Client: My target is the ATP synthase epsilon chain from Pseudomonadota: MTEKIAFDLVSPERLLLSGEAEIITVPGADGDMGVMVGHMPLISTLRPGVIDVKGGTNGDERFYVTGGFVEISPGKLTVLAEEAVPVAELDAAALDLRIKNAEEDVALAKSDNERTKAQEALDYVRGLRSTL

My starting nanobody, numbered sequentially along the chain, is: EVQLLESGGGEVQPGGSLRLSCAASGFTFSGYVMSWYRQAPGKQREWVSTILVGGITFYAESVKGRFTISRDNAKNTLYLQMSSLRAEDTAVYYCAKGRRGRLGSIKNLPFDYWGQGTLVTVKP

Folding the sequences together gives this model.
């Protein structure tokens, strides 16, 4: 007797997920929100963090997102993510190497613009690693 | 068994409108991604529009602003509202049942079943 909510998770370049789930936890602007059928309607931006899908079409899944929007309406949840990466596809050893390389890029940056871009890349890879 | 029965095609003048319907049976319609494709004479089948389980819609660039995909889950029916029709819209239009879960790119979505199609002719 577990009711499910329809949900769509869309990242224009990396991930499309469309189906049902028992509960989806999203990193909303004011904190993590667990969304089930019957949740009050709302719209929120997403902070960088993990979308946790329980009881979904493919079982339990986690996705790291860098930002975007979430919309809850009767019986459905829509997530428009800037980027979304399935956590199951991440490799801790590969990420540790990428972090080391990204740290070197920050250290070797020759301009403020170059350093800012290098720091953004490092923050992204650290965010991915933090899910493991 | 899965059945997809398209209707609503016909002849129309340029600038005109048509509404296509696709009656679905044999599966839980509300749980699947649905799409419209079309195939003009002598050409490969072309993606037109997709609607997701949660209601997000996508359109091929050639039809954006002119076509609207929708679904009525209570009636197990997929719709395509076409307006501002042009000669290049002439084609057989197909309803397609998609899958669910992880799907990949919108333009390369896996589809399990197609209908027989309905012909839309836009007269010169």
């Amino acid at each position: 007797m577990t009711e499910k909510i329809a949900f769509d998770l869309v990242s224009p370049e990396r991930l499309l997920l469309s189906g049902e789930a028992e509960i989806i936890t999203v990193p909303g602007a004011d904190g993590d929100m667990g969304v089930m059928v019957g949740h009050m309607p709302l719209i929120s931006t997403l902070r960088p963090g993990v979308i946790d899908v329980k009881g979904g079409t493919n079982g339990d899944e986690r996705f790291y997102v860098t930002g975007g929007f979430v919309e809850i309406s009767p019986g459905k949840l829509t997530v428009l993510a800037e980027e979304a990466v399935p956590v199951a596809e991440l490799d801790a050893a590969a990420l540790d190497l990428r972090i080391k390389n990204a740290e070197e890029d920050v250290a070797l940056a020759k301009s403020d613009n170059e350093r800012t871009k290098a720091q953004e890349a490092l923050d992204y890879v650290r965010g991915l690693r933090s899910t493991l | 068994e899965v059945q997809l029965l398209e209707s609503g095609g016909g002849e129309v003048q340029p600038g005109g409108s048509l509404r296509l319907s696709c009656a679905a049976s044999g599966f839980t319609f509300s749980g699947y991604v649905m799409s419209w494709y079309r195939q003009a004479p002598g050409k490969q089948r072309e993606w037109v529009s997709t609607i997701l389980v949660g209601g997000i819609t996508f359109y091929a660039e050639s039809v954006k602003g002119r076509f609207t995909i929708s679904r009525d889950n209570a009636k197990n029916t997929l719709y395509l509202q076409m307006s501002s029709l042009r000669a290049e819209d002439t084609a057989v239009y197909y309803c397609a049942k998609g899958r669910r879960g992880r799907l990949g790119s919108i333009k390369n979505l896996p589809f399990d079943y197609w209908g027989q199609g309905t012909l839309v002719t836009v007269k010169p």

Consultant: The structures and binding outcomes here are model predictions, so experiments might show otherwise.

Client: What's R102→K likely to do to binding?

Consultant: Likely diminish it, so the starting design remains the incumbent. In CDR3, R102 rests against the target's L15 and P86 and forms salt bridges with its E61 and E89. Lysine keeps the charge, but this candidate has no reliable binding geometry to explain the loss.

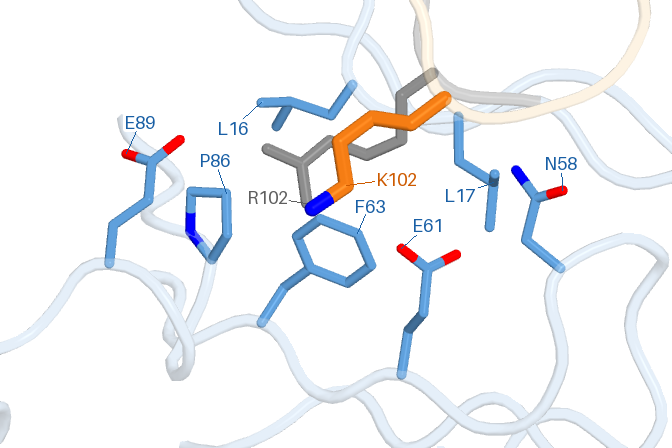
R102→K near target E61, P86 and E89, with the old side chain gray, the new one orange and target residues blue. Throughout, dashed lines are the polar contacts of just the one model drawn; the text counts only contacts that most of the models share.

Client: How would you characterise V33→D/R102→L?

Consultant: Impaired binding is predicted. V33 in CDR1 only grazes target S18, while leucine at 102 cannot form arginine's salt bridges. The candidate's placement is uncertain, and neither substitution can be blamed alone.

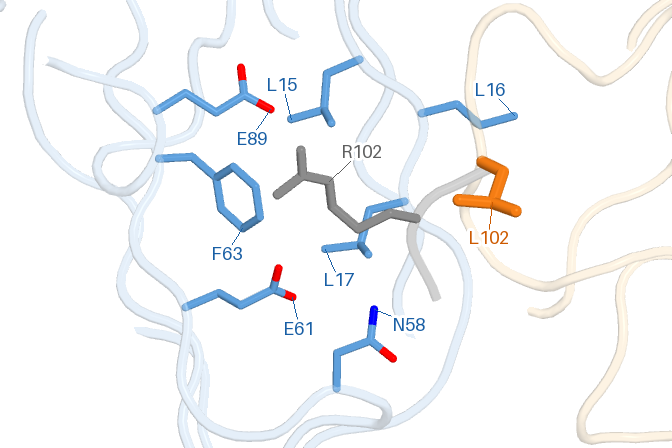
R102→L, overlaid on the earlier design's pose, near target L15, E61 and E89.

Client: Is L103→R worth synthesizing for tighter binding?

Consultant: Yes, it is predicted to bind better and becomes the incumbent. Like leucine, this CDR3 arginine contacts target L16 and hydrogen-bonds to its backbone, but it also reaches the target's F63 and P86 and forms a salt bridge with E61. Its long stem and charged tip plausibly suit a hydrophobic patch bordered by an acid. The nanobody also shifts, gaining a backbone hydrogen bond from G104 to target L15 and losing one from G101 to target S18.

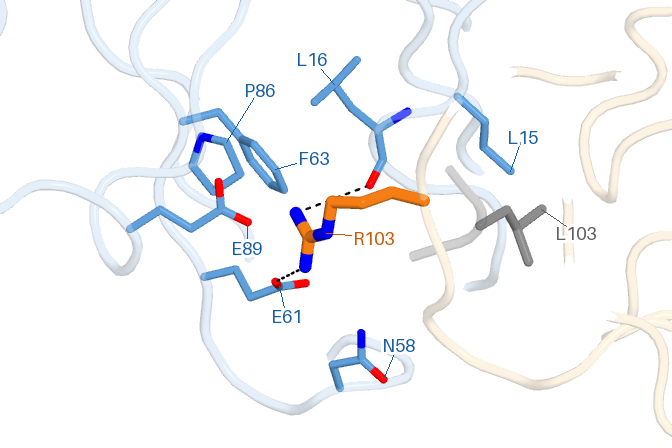
L103→R beside target L16, E61, F63 and P86.

Client: What should I expect from I56→R/R103→I?

Consultant: Much weaker predicted binding, with no dependable pose. I56 in CDR2 lies against target D8, V10 and T78. This pair puts a charge there and removes the one pairing with target E61, and either could hurt.

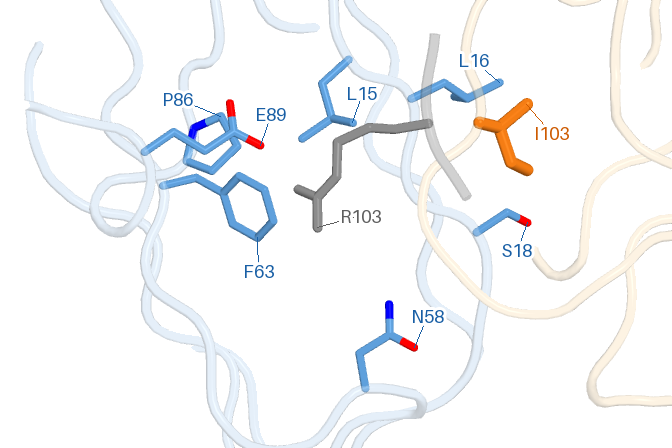
R103→I near target L15, L16 and F63.

Client: What is the outcome for I56→L/R102→V?

Consultant: Greatly improved predicted binding, so both substitutions carry forward. L56 retains the backbone hydrogen bond to target D8 and the packing against D8, V10 and T78. By now R102 only brushes target L15, as does valine. Arginine may be dispensable there with R103 engaging target E61, but the contacts don't explain so large a gain.

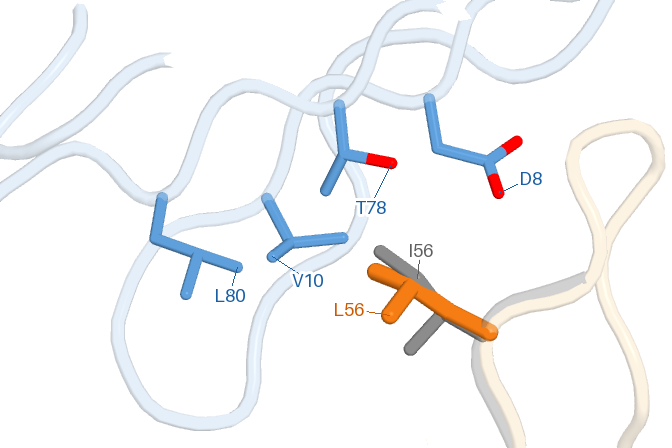
I56→L against target D8, V10 and T78.

Client: Is G54→H/L56→T worth making?

Consultant: No, it is expected to bind far worse. In CDR2, H54 adds contacts with target A6, G19 and K76. T56 hydrogen-bonds to target D8 but gives up leucine's packing, and the binder's G55 loses its backbone bond to D8. The new contacts apparently cannot compensate.

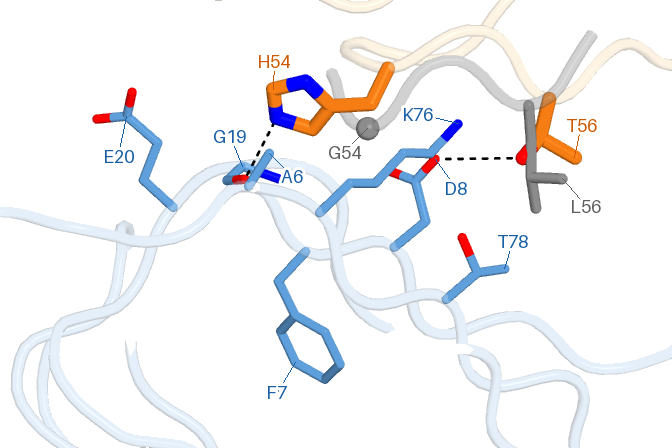
G54→H/L56→T near target A6, D8, K76 and T78.

Client: What's L52→M likely to do?

Consultant: Diminish binding, according to the prediction. L52 in CDR2 sits against target D8 and L15. Methionine keeps both and adds target S18, so the contacts don't explain the drop. Its greater flexibility may carry a cost.

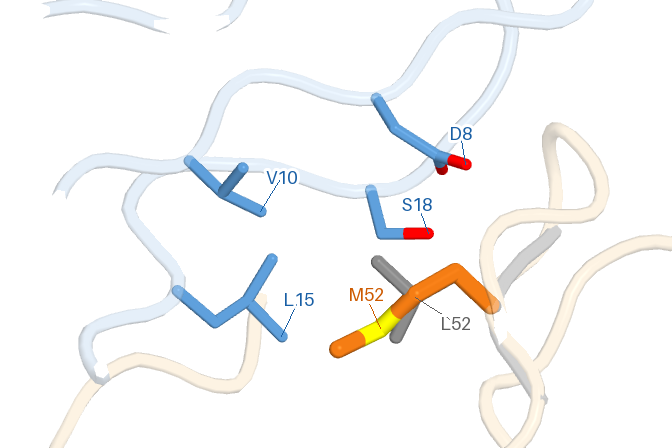
L52→M beside target D8, L15 and S18.

Client: Characterise the outcome of R100→S.

Consultant: Essentially unchanged predicted binding, so the incumbent stays. This CDR3 position trades packing against target T57 for a hydrogen bond to neighbouring N58, seemingly an even exchange.

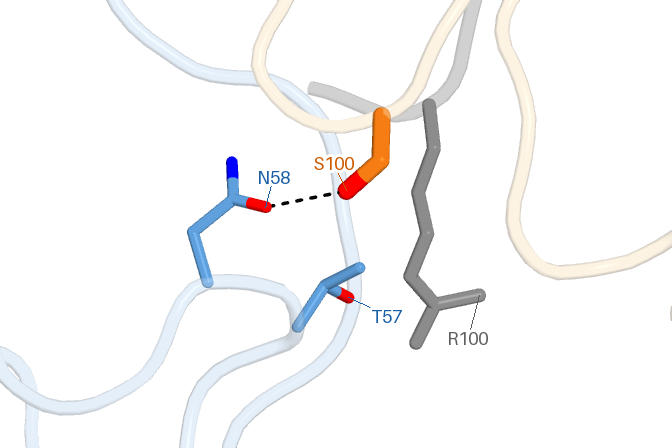
R100→S beside target T57 and N58.

Client: Would R100→T be worth synthesizing?

Consultant: Probably not; modelled binding looks unchanged. Threonine touches target T57 as arginine does, suggesting that this contact needs neither length nor positive charge.

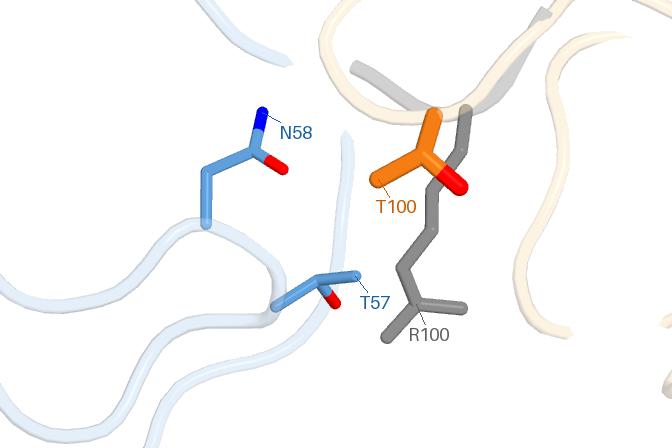
R100→T beside target T57 and N58.

Client: How is G104→E likely to affect binding?

Consultant: It is predicted to diminish it sharply. The backbone hydrogen bond between this CDR3 glycine and target L15 disappears, as does R103's bond to target L16, while glutamate merely skims target R14. Glycine may permit a loop shape that supports both bonds.

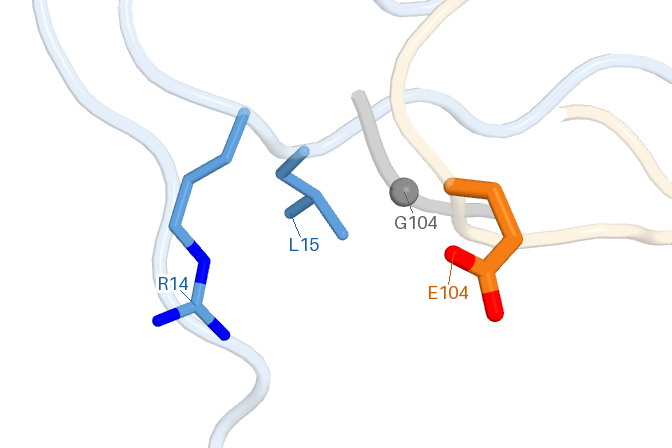
G104→E near target R14 and L15.

Client: How does R100→P/V102→I fare?

Consultant: Predicted binding improves, making this candidate the incumbent. P100 still meets target T57, and I102 remains at the fringe of target L15. Proline might stiffen CDR3 helpfully, but the unchanged contacts offer no explanation, and neither substitution is isolated.

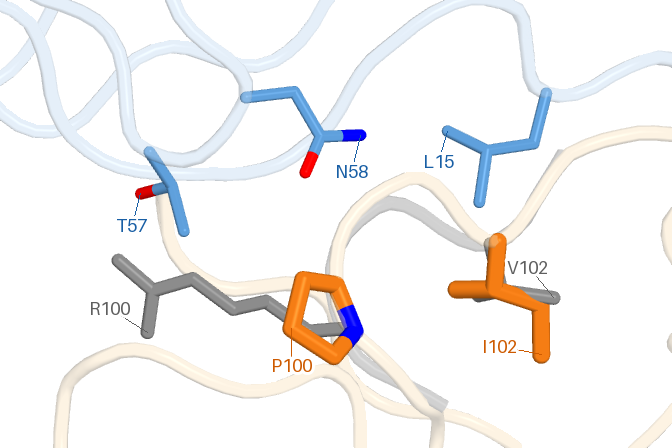
R100→P/V102→I near target L15, T57 and N58.

Client: Should I synthesize L109→F for tighter binding?

Consultant: No, its computed binding is far worse. Either side chain at this CDR3 position contacts target L15, but with phenylalanine the binder's I106 loses its backbone hydrogen bond to target E13 and its packing against E13 and R14. The larger ring probably displaces that part of the loop.

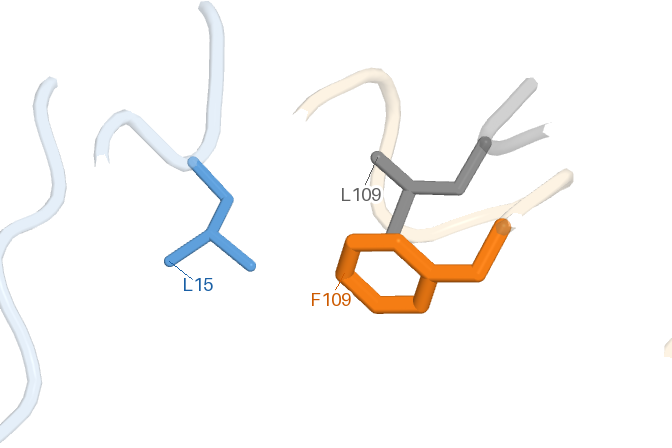
L109→F against target L15.

Client: What's F58→Y/R103→F likely to do?

Consultant: Greatly diminish predicted binding. In CDR2, either ring at 58 hardly reaches target V10. F103 lies against target L15, L16 and L17, but forfeits the salt bridge to E61 and the hydrogen bond to L16. Those losses seem the likelier cause, though the pairing leaves that unproven.

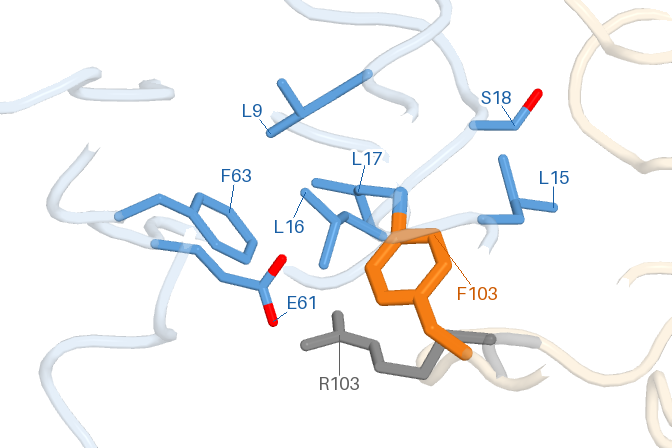
R103→F among target L15, L16, L17 and E61.

Client: How would you characterise G54→N/L56→S?

Consultant: Severely impaired binding is expected. N54 hydrogen-bonds to target D8, K76 and T78, but the small S56 loses leucine's packing and backbone bond. The binder's G55 again lets go of target D8. As with G54→H/L56→T, extra polar contacts seem a poor replacement for glycine's flexibility and leucine's bulk.

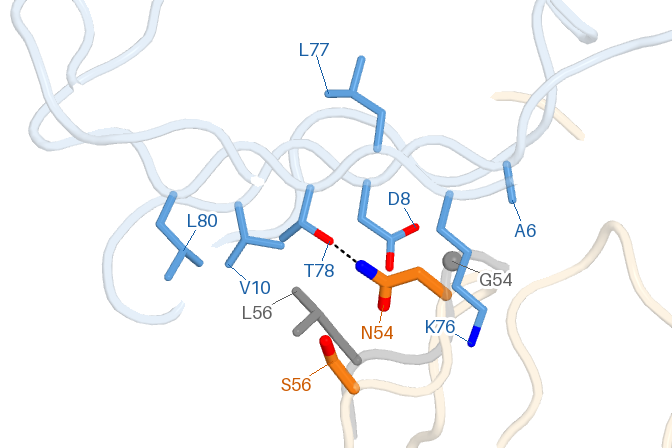
G54→N/L56→S near target D8, V10, K76 and T78.

Client: Is L52→I/R103→I worth making?

Consultant: No, it is predicted to bind far worse, and no trustworthy pose emerges. I52 changes the branching of a side chain that touches target D8, L15 and S18 in the incumbent, while I103 cannot form a salt bridge with target E61. Both candidates containing R103→I fare badly, though each has a second substitution.

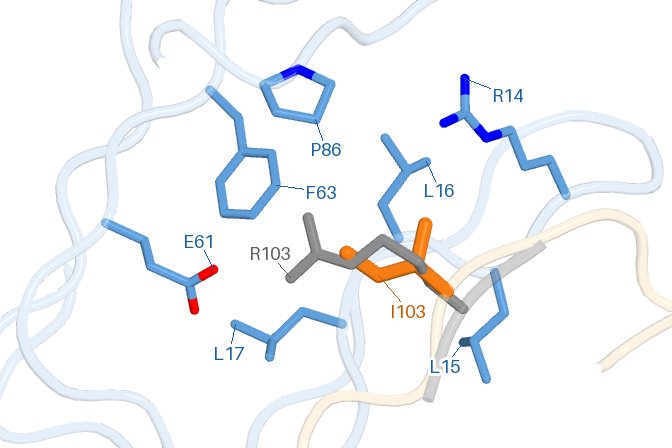
R103→I near target L16, E61 and F63.

Client: What's G101→D/S105→K likely to do to binding?

Consultant: Likely nothing, by the prediction, so neither is kept. Both CDR3 positions stay peripheral, 101 near target N58 and 105 near target E13 and R14, which may be why charges are tolerated. P100 gains a backbone hydrogen bond to target N58 without evident benefit.

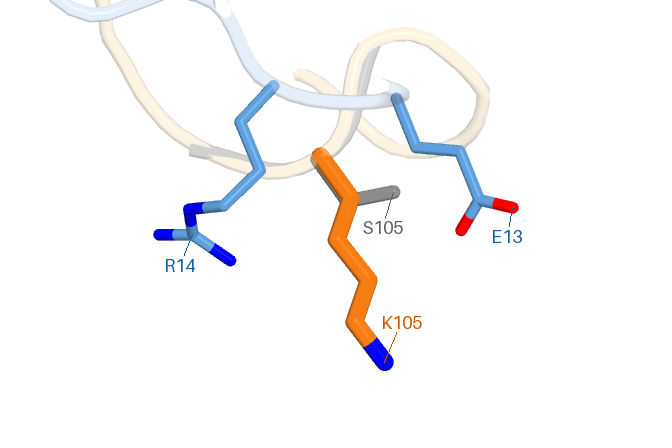
S105→K near target E13 and R14.

Client: Which candidate ranks highest overall?

Consultant: The incumbent, which carries I56→L/R100→P/R102→I/L103→R relative to the start. It has a confidently modelled interface and far better predicted binding than the starting design.

Its sequence is: EVQLLESGGGEVQPGGSLRLSCAASGFTFSGYVMSWYRQAPGKQREWVSTILVGGLTFYAESVKGRFTISRDNAKNTLYLQMSSLRAEDTAVYYCAKGRPGIRGSIKNLPFDYWGQGTLVTVKP

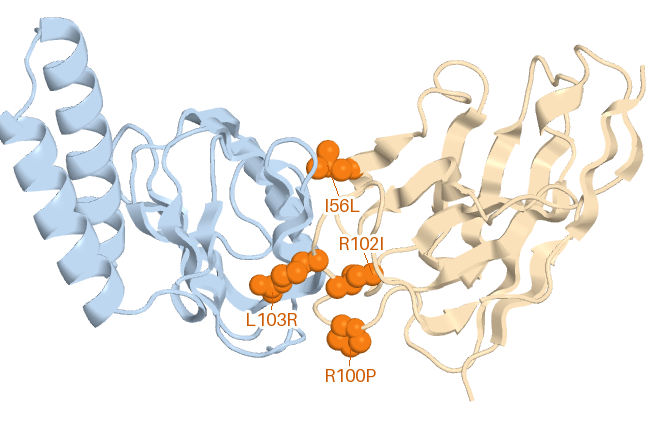
The final complex, with the target pale blue, the binder pale orange and side chains that differ from the start as orange spheres.

Client: What does this target want from a binder?

Consultant: The predictions favor backbone hydrogen bonds flanked by aliphatic side chains. In CDR2, that means glycines at 54 and 55 bonding to target D8, leucine at 56 covering target V10 and T78, and L52 and V53 around target S18.

In CDR3, they favor arginine at 103 to engage target L16 and E61, glycine at 104 to pair with the backbone of target L15, and I106 and L109 along the target's stretch from E13 to L15. Proline at 100 and isoleucine at 102 are favored together, while 100, 101 and 105 also tolerate polar alternatives.

They argue against methionine at 52, glutamate at 104 and phenylalanine at 109. On the evidence of paired substitutions, they also discourage enlarging 54 while making 56 small and polar, or returning 103 to a hydrophobic residue.